# Mutating a minibinder against nucleoid-associated protein GX430_02195

The target is nucleoid-associated protein GX430_02195 from Spirochaetota.

Target sequence: MDISDLLKMLGDPRALQERVREAQERVARASATGSAGGGMVRITLNGSFEMTGIEIAPEALDPPDPGLIGDLVRAAHNDASARLRETLQKELAGAAGGLPIPPDLFGGGAPR

Starting binder sequence: SEAERREHSRKLVALVDELYAMHERFKRRLEREAAEAGGGERERLERKIEDVEEMMEDLREIRRRAEAGDLEEQQKKVITFLYRLILA

Computed backbone of the complex, before any changes:
Amino acid sequence: MDISDLLKMLGDPRALQERVREAQERVARASATGSAGGGMVRITLNGSFEMTGIEIAPEALDPPDPGLIGDLVRAAHNDASARLRETLQKELAGAAGGLPIPPDLFGGGAPR
Amino acid sequence: SEAERREHSRKLVALVDELYAMHERFKRRLEREAAEAGGGERERLERKIEDVEEMMEDLREIRRRAEAGDLEEQQKKVITFLYRLILA
Repeated sequence: MDISDLLKMLGDPRALQERVREAQERVARASATGSAGGGMVRITLNGSFEMTGIEIAPEALDPPDPGLIGDLVRAAHNDASARLRETLQKELAGAAGGLPIPPDLFGGGAPR
Repeated sequence: SEAERREHSRKLVALVDELYAMHERFKRRLEREAAEAGGGERERLERKIEDVEEMMEDLREIRRRAEAGDLEEQQKKVITFLYRLILA
């Protein structure tokens, strides 16, 4: 892709701040929920990858097992992160008009 | 052609210059906020300022290399920079 295609997608450079702001707002409103243990732990992340919710089913605590809960929380968070990357990819594809998404954008884990 | 490459270089540099100006304004805002903040909030804002300064250094290097004719690689870096900015 050459620079002319890039500028077509982004508009003129002086409008860039507003386009970036608009894209940032779309990302900020994004969220995803991941789960582990057949739904025993569910974690919700916002577009900044901050945890906004965690639900642990009573079944996960019968009997209580801190090691198991820790494993399930880690797995649910990883699942939520993967789902959020997919959601952000769709949001960015819609907002960016086809601008290529770098393969290592999310810290070495390629979006699928 | 040479003329096409010079035109592409100018357009890429203009985009980088606008990104730099955006970060300079953002840094100034953070500095004003940090001056009014105390304790942990000031420390948090100062860390953000350091991150912005690093991003501005990256843009300066991209600009330098784009002016030197390394257009394809620096265009990829600008695209990456934009997505990181949107996701930050």

All structures and binding outcomes described here come from computation, and none has been measured.

## Round 1: L to Y at position 15

Mutating L to Y at position 15, in the binder's first helix, is predicted to diminish binding sharply. In the starting design, L15 rests against target L6 and L10. With tyrosine, the calculation finds no reliable placement for the binder, so there are no new contacts to interpret. One plausible reading is that the larger ring and its polar hydroxyl fit poorly against these leucines. The starting sequence remains the working design.

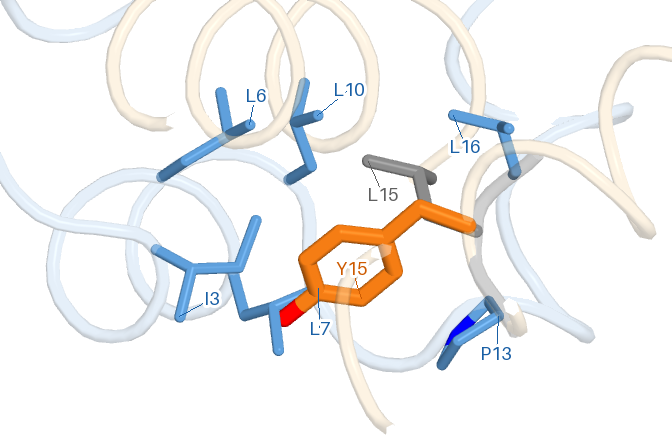
L to Y at position 15, overlaid on the starting complex near target L6, L10 and P13, with the old side chain gray, the new one orange and target residues blue. These views use one predicted model apiece and draw its polar contacts as dashes; the text goes by what most predictions agree on, which may be fewer bonds.

## Round 2: Q to L at position 75

The change from Q to L at position 75, in the binder's third helix, is expected to enhance affinity. Glutamine touches target I3 and hydrogen bonds to the backbone of target M1 and I3. Leucine gives up those bonds and nestles against target I3, L6 and L7, a nonpolar helical face. Nearby, binder H8 gains target S4 and L7, binder L15 trades target L6 for P13, and binder L12 loses target I3.

Covering this hydrophobic patch seems to be worth more than the hydrogen bonds, which often contribute little when water can supply equivalent ones. L75 enters the working design.

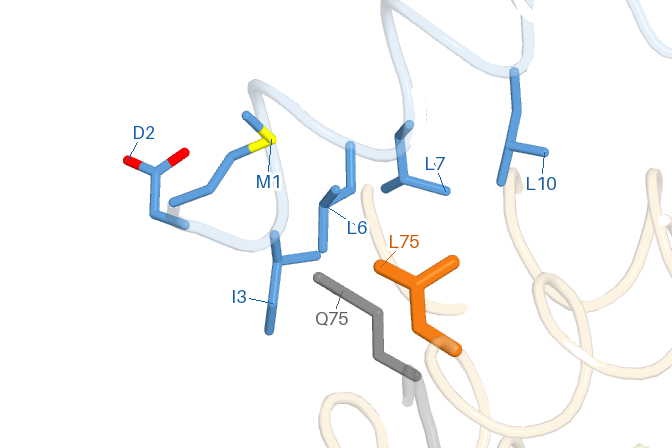
Q to L at position 75, with target M1, I3, L6 and L7.

## Round 3: I to M at position 79

One helical turn further along, I to M at position 79 is predicted to be neutral. Isoleucine contacts target L6 and L99, whereas methionine keeps L99 and reaches L10 in place of L6. Binder K11 gains a hydrogen bond to the backbone of target G11, while other binder residues lose contacts with target I3, A96 and P102. The two nonpolar side chains appear to do comparable work, and the working design keeps I79.

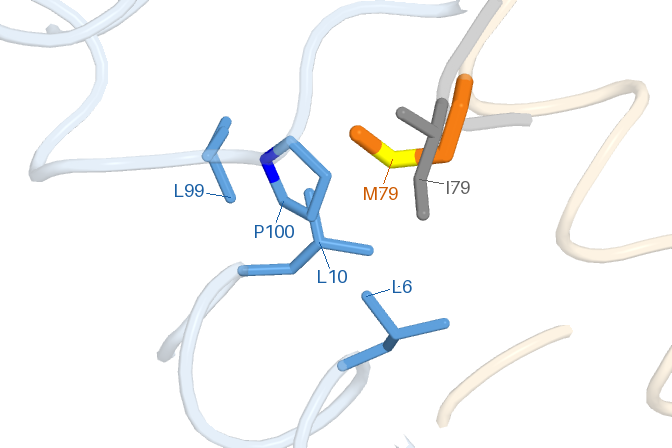
I to M at position 79, among target L6, L10, L99 and P100.

## Round 4: Y to R at position 83

The calculation strongly disfavors Y to R at position 83. From the binder's third helix, tyrosine lies against target L92 and A96 and the target loop residues L99, P100, I101, P102 and L105. It also hydrogen bonds to the backbone of target L99.

With arginine, the binder sits differently on the target, and the new side chain meets target L92, L105, F106 and P111. A flexible, charged group is probably a poor substitute for an aromatic ring in such nonpolar surroundings. Y83 stays.

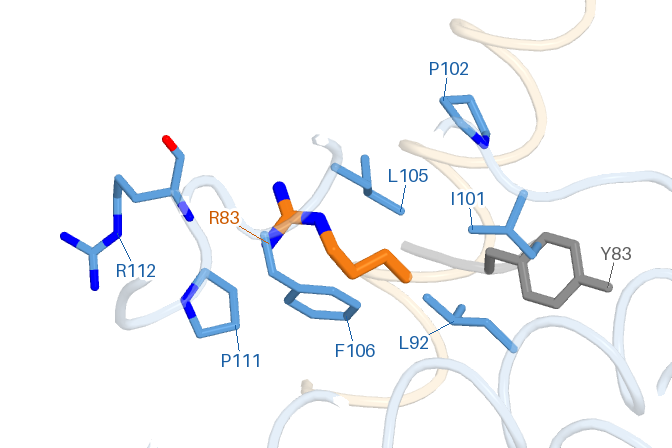
Y to R at position 83, with target L92, P102, L105, F106 and P111.

## Round 5: I to H at position 86

Predicted affinity is much lower after I to H at position 86. Near the end of the binder's third helix, isoleucine touches target A23 and L92, both in helices. The histidine variant yields no trustworthy model of the complex, so any explanation is tentative. Histidine's ring nitrogens need hydrogen bond partners when buried, and alanine and leucine side chains offer none. The working design retains I86.

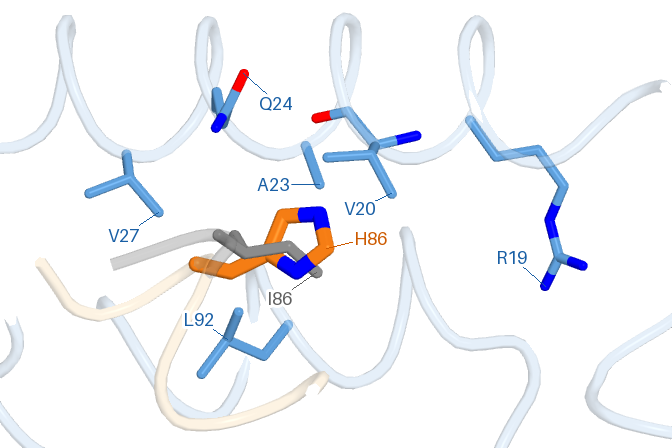
I to H at position 86, overlaid on the working design's complex near target V20, A23, Q24 and L92.

## Round 6: M to D at position 55

In the binder's second helix, M to D at position 55 is predicted to boost binding. Methionine has no consistent contact with the target, whereas aspartate forms a salt bridge with R112, the target's last residue. Binder K11 also gains a hydrogen bond to the backbone of target G11, and binder H8 and E72 lose contact with target I3.

The new charge pair is the likeliest source of the gain, since it recruits a previously unused position into the interface. D55 joins L75 in the working design.

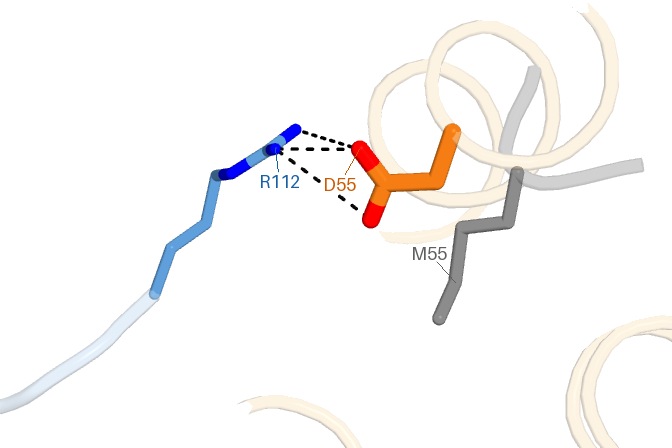
M to D at position 55, with target R112.

## Round 7: D to E at position 51

Predicted affinity is essentially unchanged by D to E at position 51. The aspartate, one turn from binder D55, lies against target R112, while the longer glutamate only grazes it. The mutation preserves the negative charge, and the closer contact seems to matter little. D51 is kept.

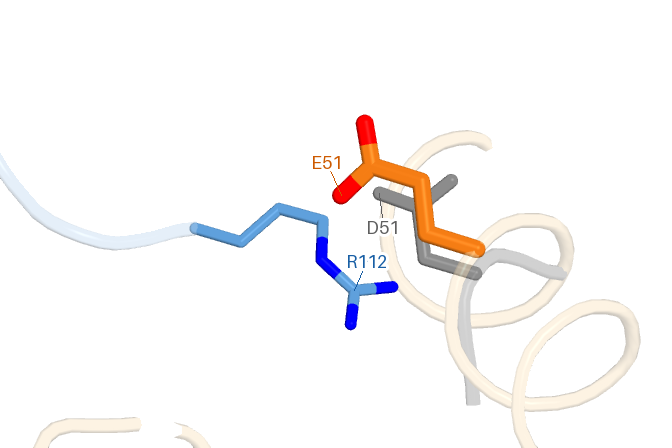
D to E at position 51, beside target R112.

## Round 8: T to V at position 80

The mutation T to V at position 80, in the binder's third helix, is predicted to be neutral. Threonine makes marginal contact with P102 in a target loop. Valine has a similar shape, with a methyl in place of the hydroxyl, and settles more fully against that proline. This small nonpolar addition brings no clear computed benefit, so T80 remains.

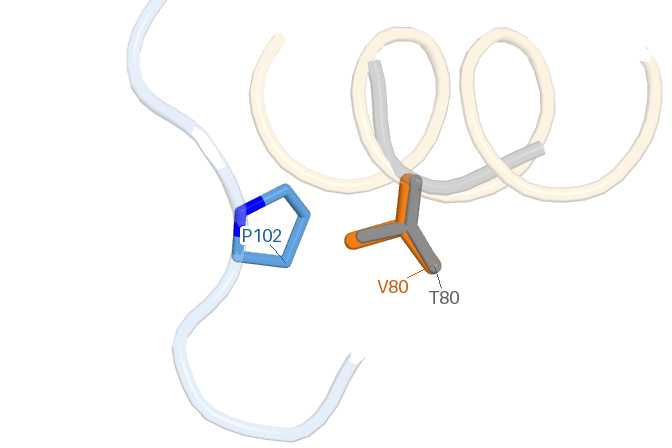
T to V at position 80, next to target P102.

## Round 9: Y to A at position 83

Shortening Y to A at position 83 is expected to reduce affinity. Alanine still touches target L92 and L105, but loses target A96, the stretch from L99 to P102, and the hydrogen bond to the L99 backbone. Binder L85 also loses target V20. New contacts from binder E18, R84 and L87, to target Q17, L105 and L88 respectively, do not make up the difference.

Alanine adds no charge, so this result suggests that tyrosine's own interactions are valuable. Arginine's larger penalty may combine their loss with the cost of a misplaced charge. The working design keeps Y83.

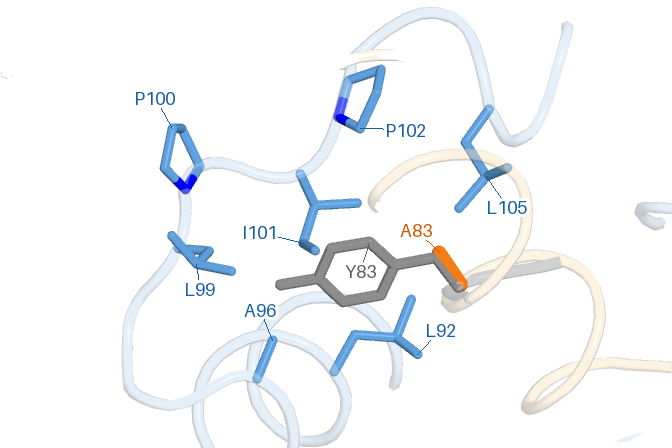
Y to A at position 83, with target L92, A96, L99 through P102, and L105.

## Round 10: T to F at position 80

The calculation neither favors nor disfavors T to F at position 80. Where threonine just brushes target P102, phenylalanine spreads across target P102, L105, A110 and P111. The contacts alone do not explain why this brings no gain, though the target's loop and tail may be too mobile to reward extra coverage. As with valine, more contact need not mean higher predicted affinity. T80 stays.

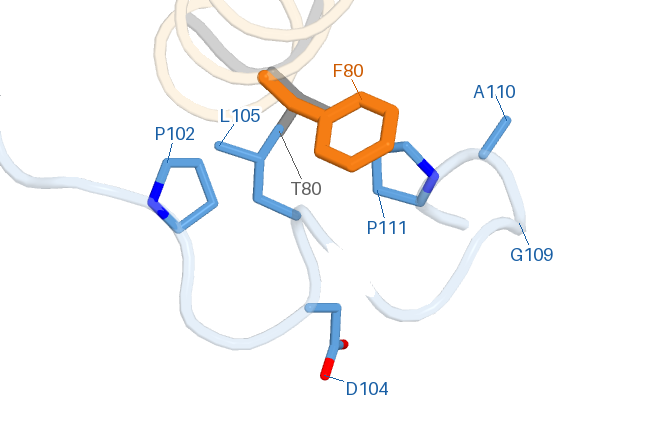
T to F at position 80, with target P102, L105, A110 and P111.

## Round 11: A to L at position 14

In the binder's first helix, A to L at position 14 is expected to leave affinity about the same. Both side chains touch target P13, and leucine finds no additional partner. Elsewhere, binder L85 loses contact with target V20. A methyl group appears sufficient beside this proline, and A14 is retained.

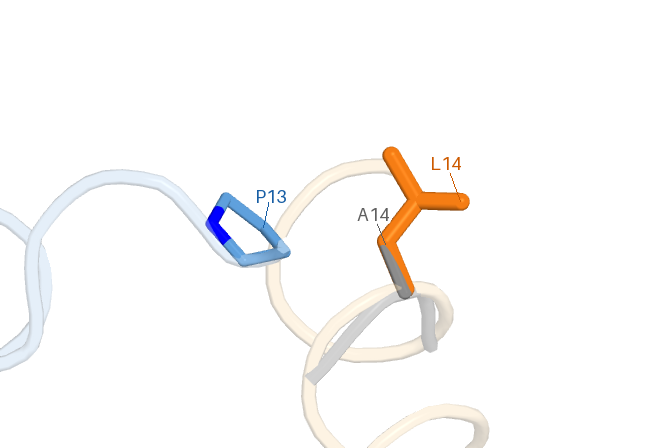
A to L at position 14, beside target P13.

## Round 12: L to A at position 15

Trimming L to A at position 15 is predicted to be neutral. In the working design, leucine contacts target L10 and P13. Alanine keeps only P13, while binder L82 picks up target V20.

Compare this with the large predicted penalty for tyrosine, although that was tested in the starting sequence. Together they suggest a position that tolerates a smaller side chain but has little room for a bulky, polar-tipped ring. L15 remains in the working design.

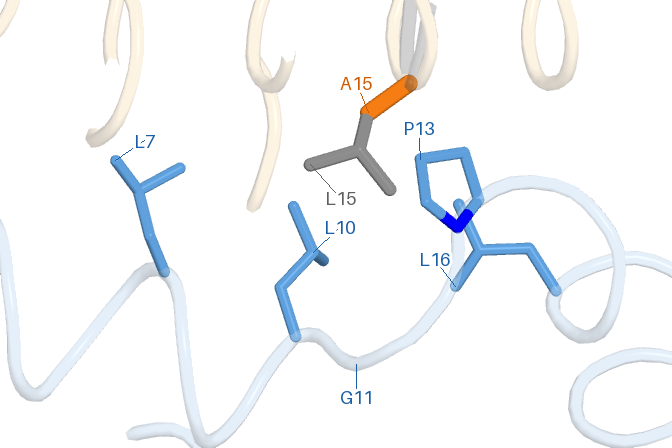
L to A at position 15, with target L7, L10, P13 and L16.

## Round 13: K to R at position 11

Predicted affinity holds steady with K to R at position 11, in the binder's first helix. Lysine hydrogen bonds to the backbone of target L7 and G11 and lies along target L7 and P13. Arginine preserves only the interactions with L7. Meanwhile, target I3 gains binder H8 and E72 as neighbors and loses binder L71. Either long, basic side chain seems adequate, perhaps because both engage target L7. K11 is kept.

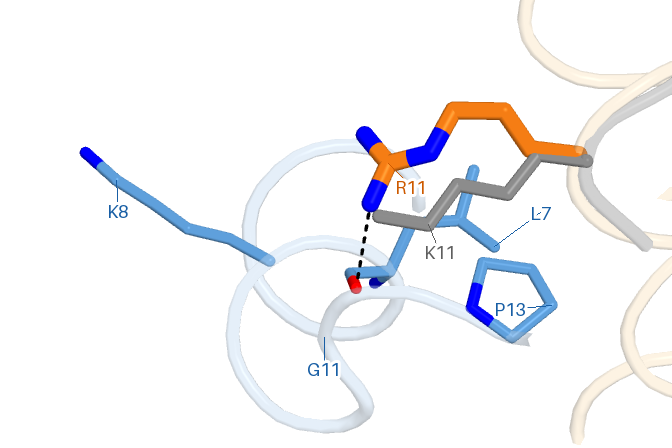
K to R at position 11, near target L7, K8, G11 and P13.

## Round 14: D to T at position 51

Changing D to T at position 51 has little effect on predicted binding. Threonine removes the negative charge and the contact with target R112, and finds no lasting partner of its own. Together with the glutamate result, this implies that position 51 contributes little, at least while binder D55 is available to pair with that arginine. The working design keeps D51.

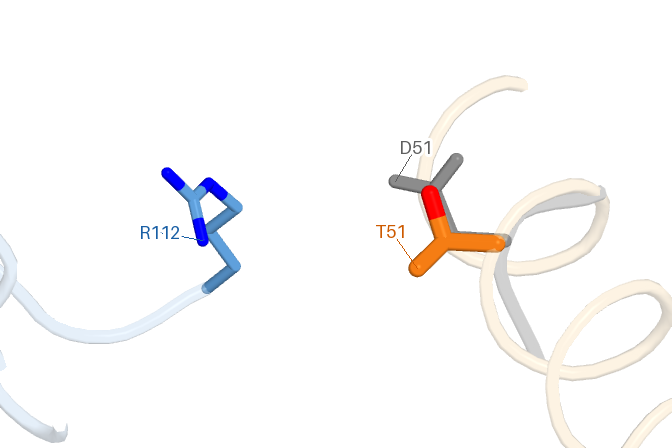
D to T at position 51, with target R112.

## Round 15: L to M at position 85

The calculation is indifferent to L to M at position 85, in the binder's third helix. Leucine touches target V20, and its backbone hydrogen bonds to target Q24. Methionine loses the first interaction but keeps the second, which needs no particular side chain. Binder E18 gains a contact with target L16 and a hydrogen bond to target Q17, possibly offsetting the loss. L85 stays.

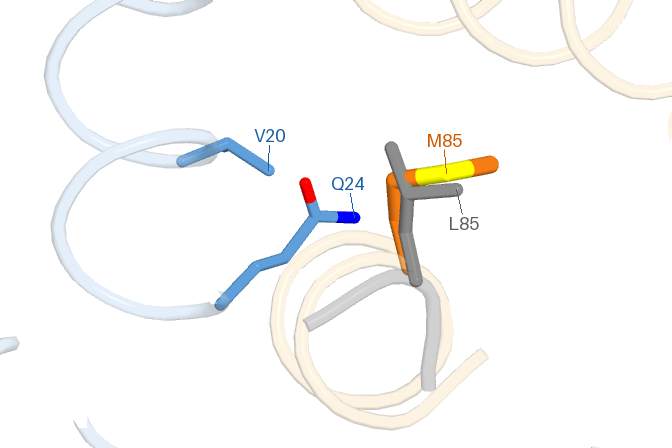
L to M at position 85, with target V20 and Q24.

## Round 16: R to E at position 25

A charge reversal in the binder's first helix, R to E at position 25, is predicted to be neutral. Arginine hydrogen bonds to target Q17, whereas glutamate makes no persistent target contact. Binder E18 takes over as a hydrogen bond partner for Q17. Either this exchange compensates, or the original bond is worth little. R25 is retained.

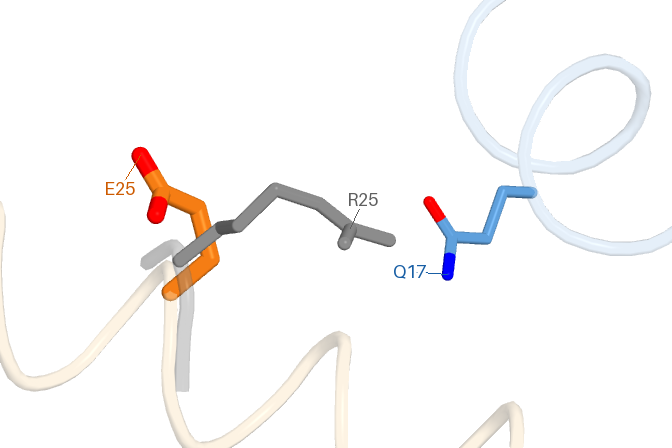
R to E at position 25, near target Q17.

## Round 17: L to A at position 12

No appreciable change in affinity is expected from L to A at position 12, in the binder's first helix. Both side chains only skim target L7. Small shifts occur elsewhere: binder H8 moves from target S4 to I3, binder E18 moves from target P13 to L16, binder K76 gains target L6, and binder L75 loses target I3. Position 12 appears peripheral to the interface, and the working design keeps L12.

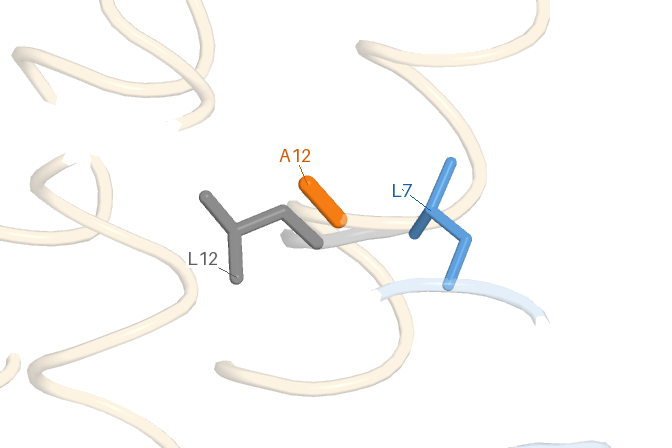
L to A at position 12, beside target L7.

## The resulting design

The best design of the series carries Q to L at position 75 and M to D at position 55. Its predicted affinity is much higher than that of the starting binder, and its interface is modelled with confidence.

Final binder sequence: SEAERREHSRKLVALVDELYAMHERFKRRLEREAAEAGGGERERLERKIEDVEEDMEDLREIRRRAEAGDLEEQLKKVITFLYRLILA

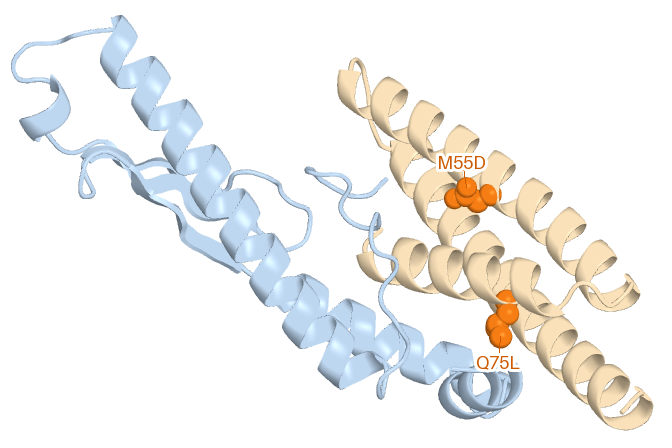
The whole final complex, with the target pale blue, the binder pale orange, and binder D55 and L75 as orange spheres.

## What this target wants from a binder

The predictions favor a mostly hydrophobic interface built on the binder's third helix. They prefer nonpolar leucine at position 75, against target I3, L6 and L7. At position 83 they prefer tyrosine, which spans target L92, A96 and the loop from L99 to L105 and hydrogen bonds to its backbone. At position 86 they prefer aliphatic isoleucine, beside target V20, A23, Q24 and L92. Binder I79, L82, L85 and L87 extend this surface. Methionine is tolerated at 79 and 85, while 82 and 87 are untested.

On the binder's second helix, the calculation favors a negative side chain, aspartate, at position 55 to pair with target R112. The first helix is more permissive, accepting lysine or arginine at 11, leucine or alanine at 12, 14 and 15, and either charge at 25, each tested singly.

The predictions argue most strongly against tyrosine at binder position 15, arginine at 83 and histidine at 86, all of which bring bulky polar or charged groups to nonpolar surfaces. They also disfavor cutting position 83 back to alanine. Extra nonpolar contact at position 80 and the substitutions tried at 51 offer no predicted advantage.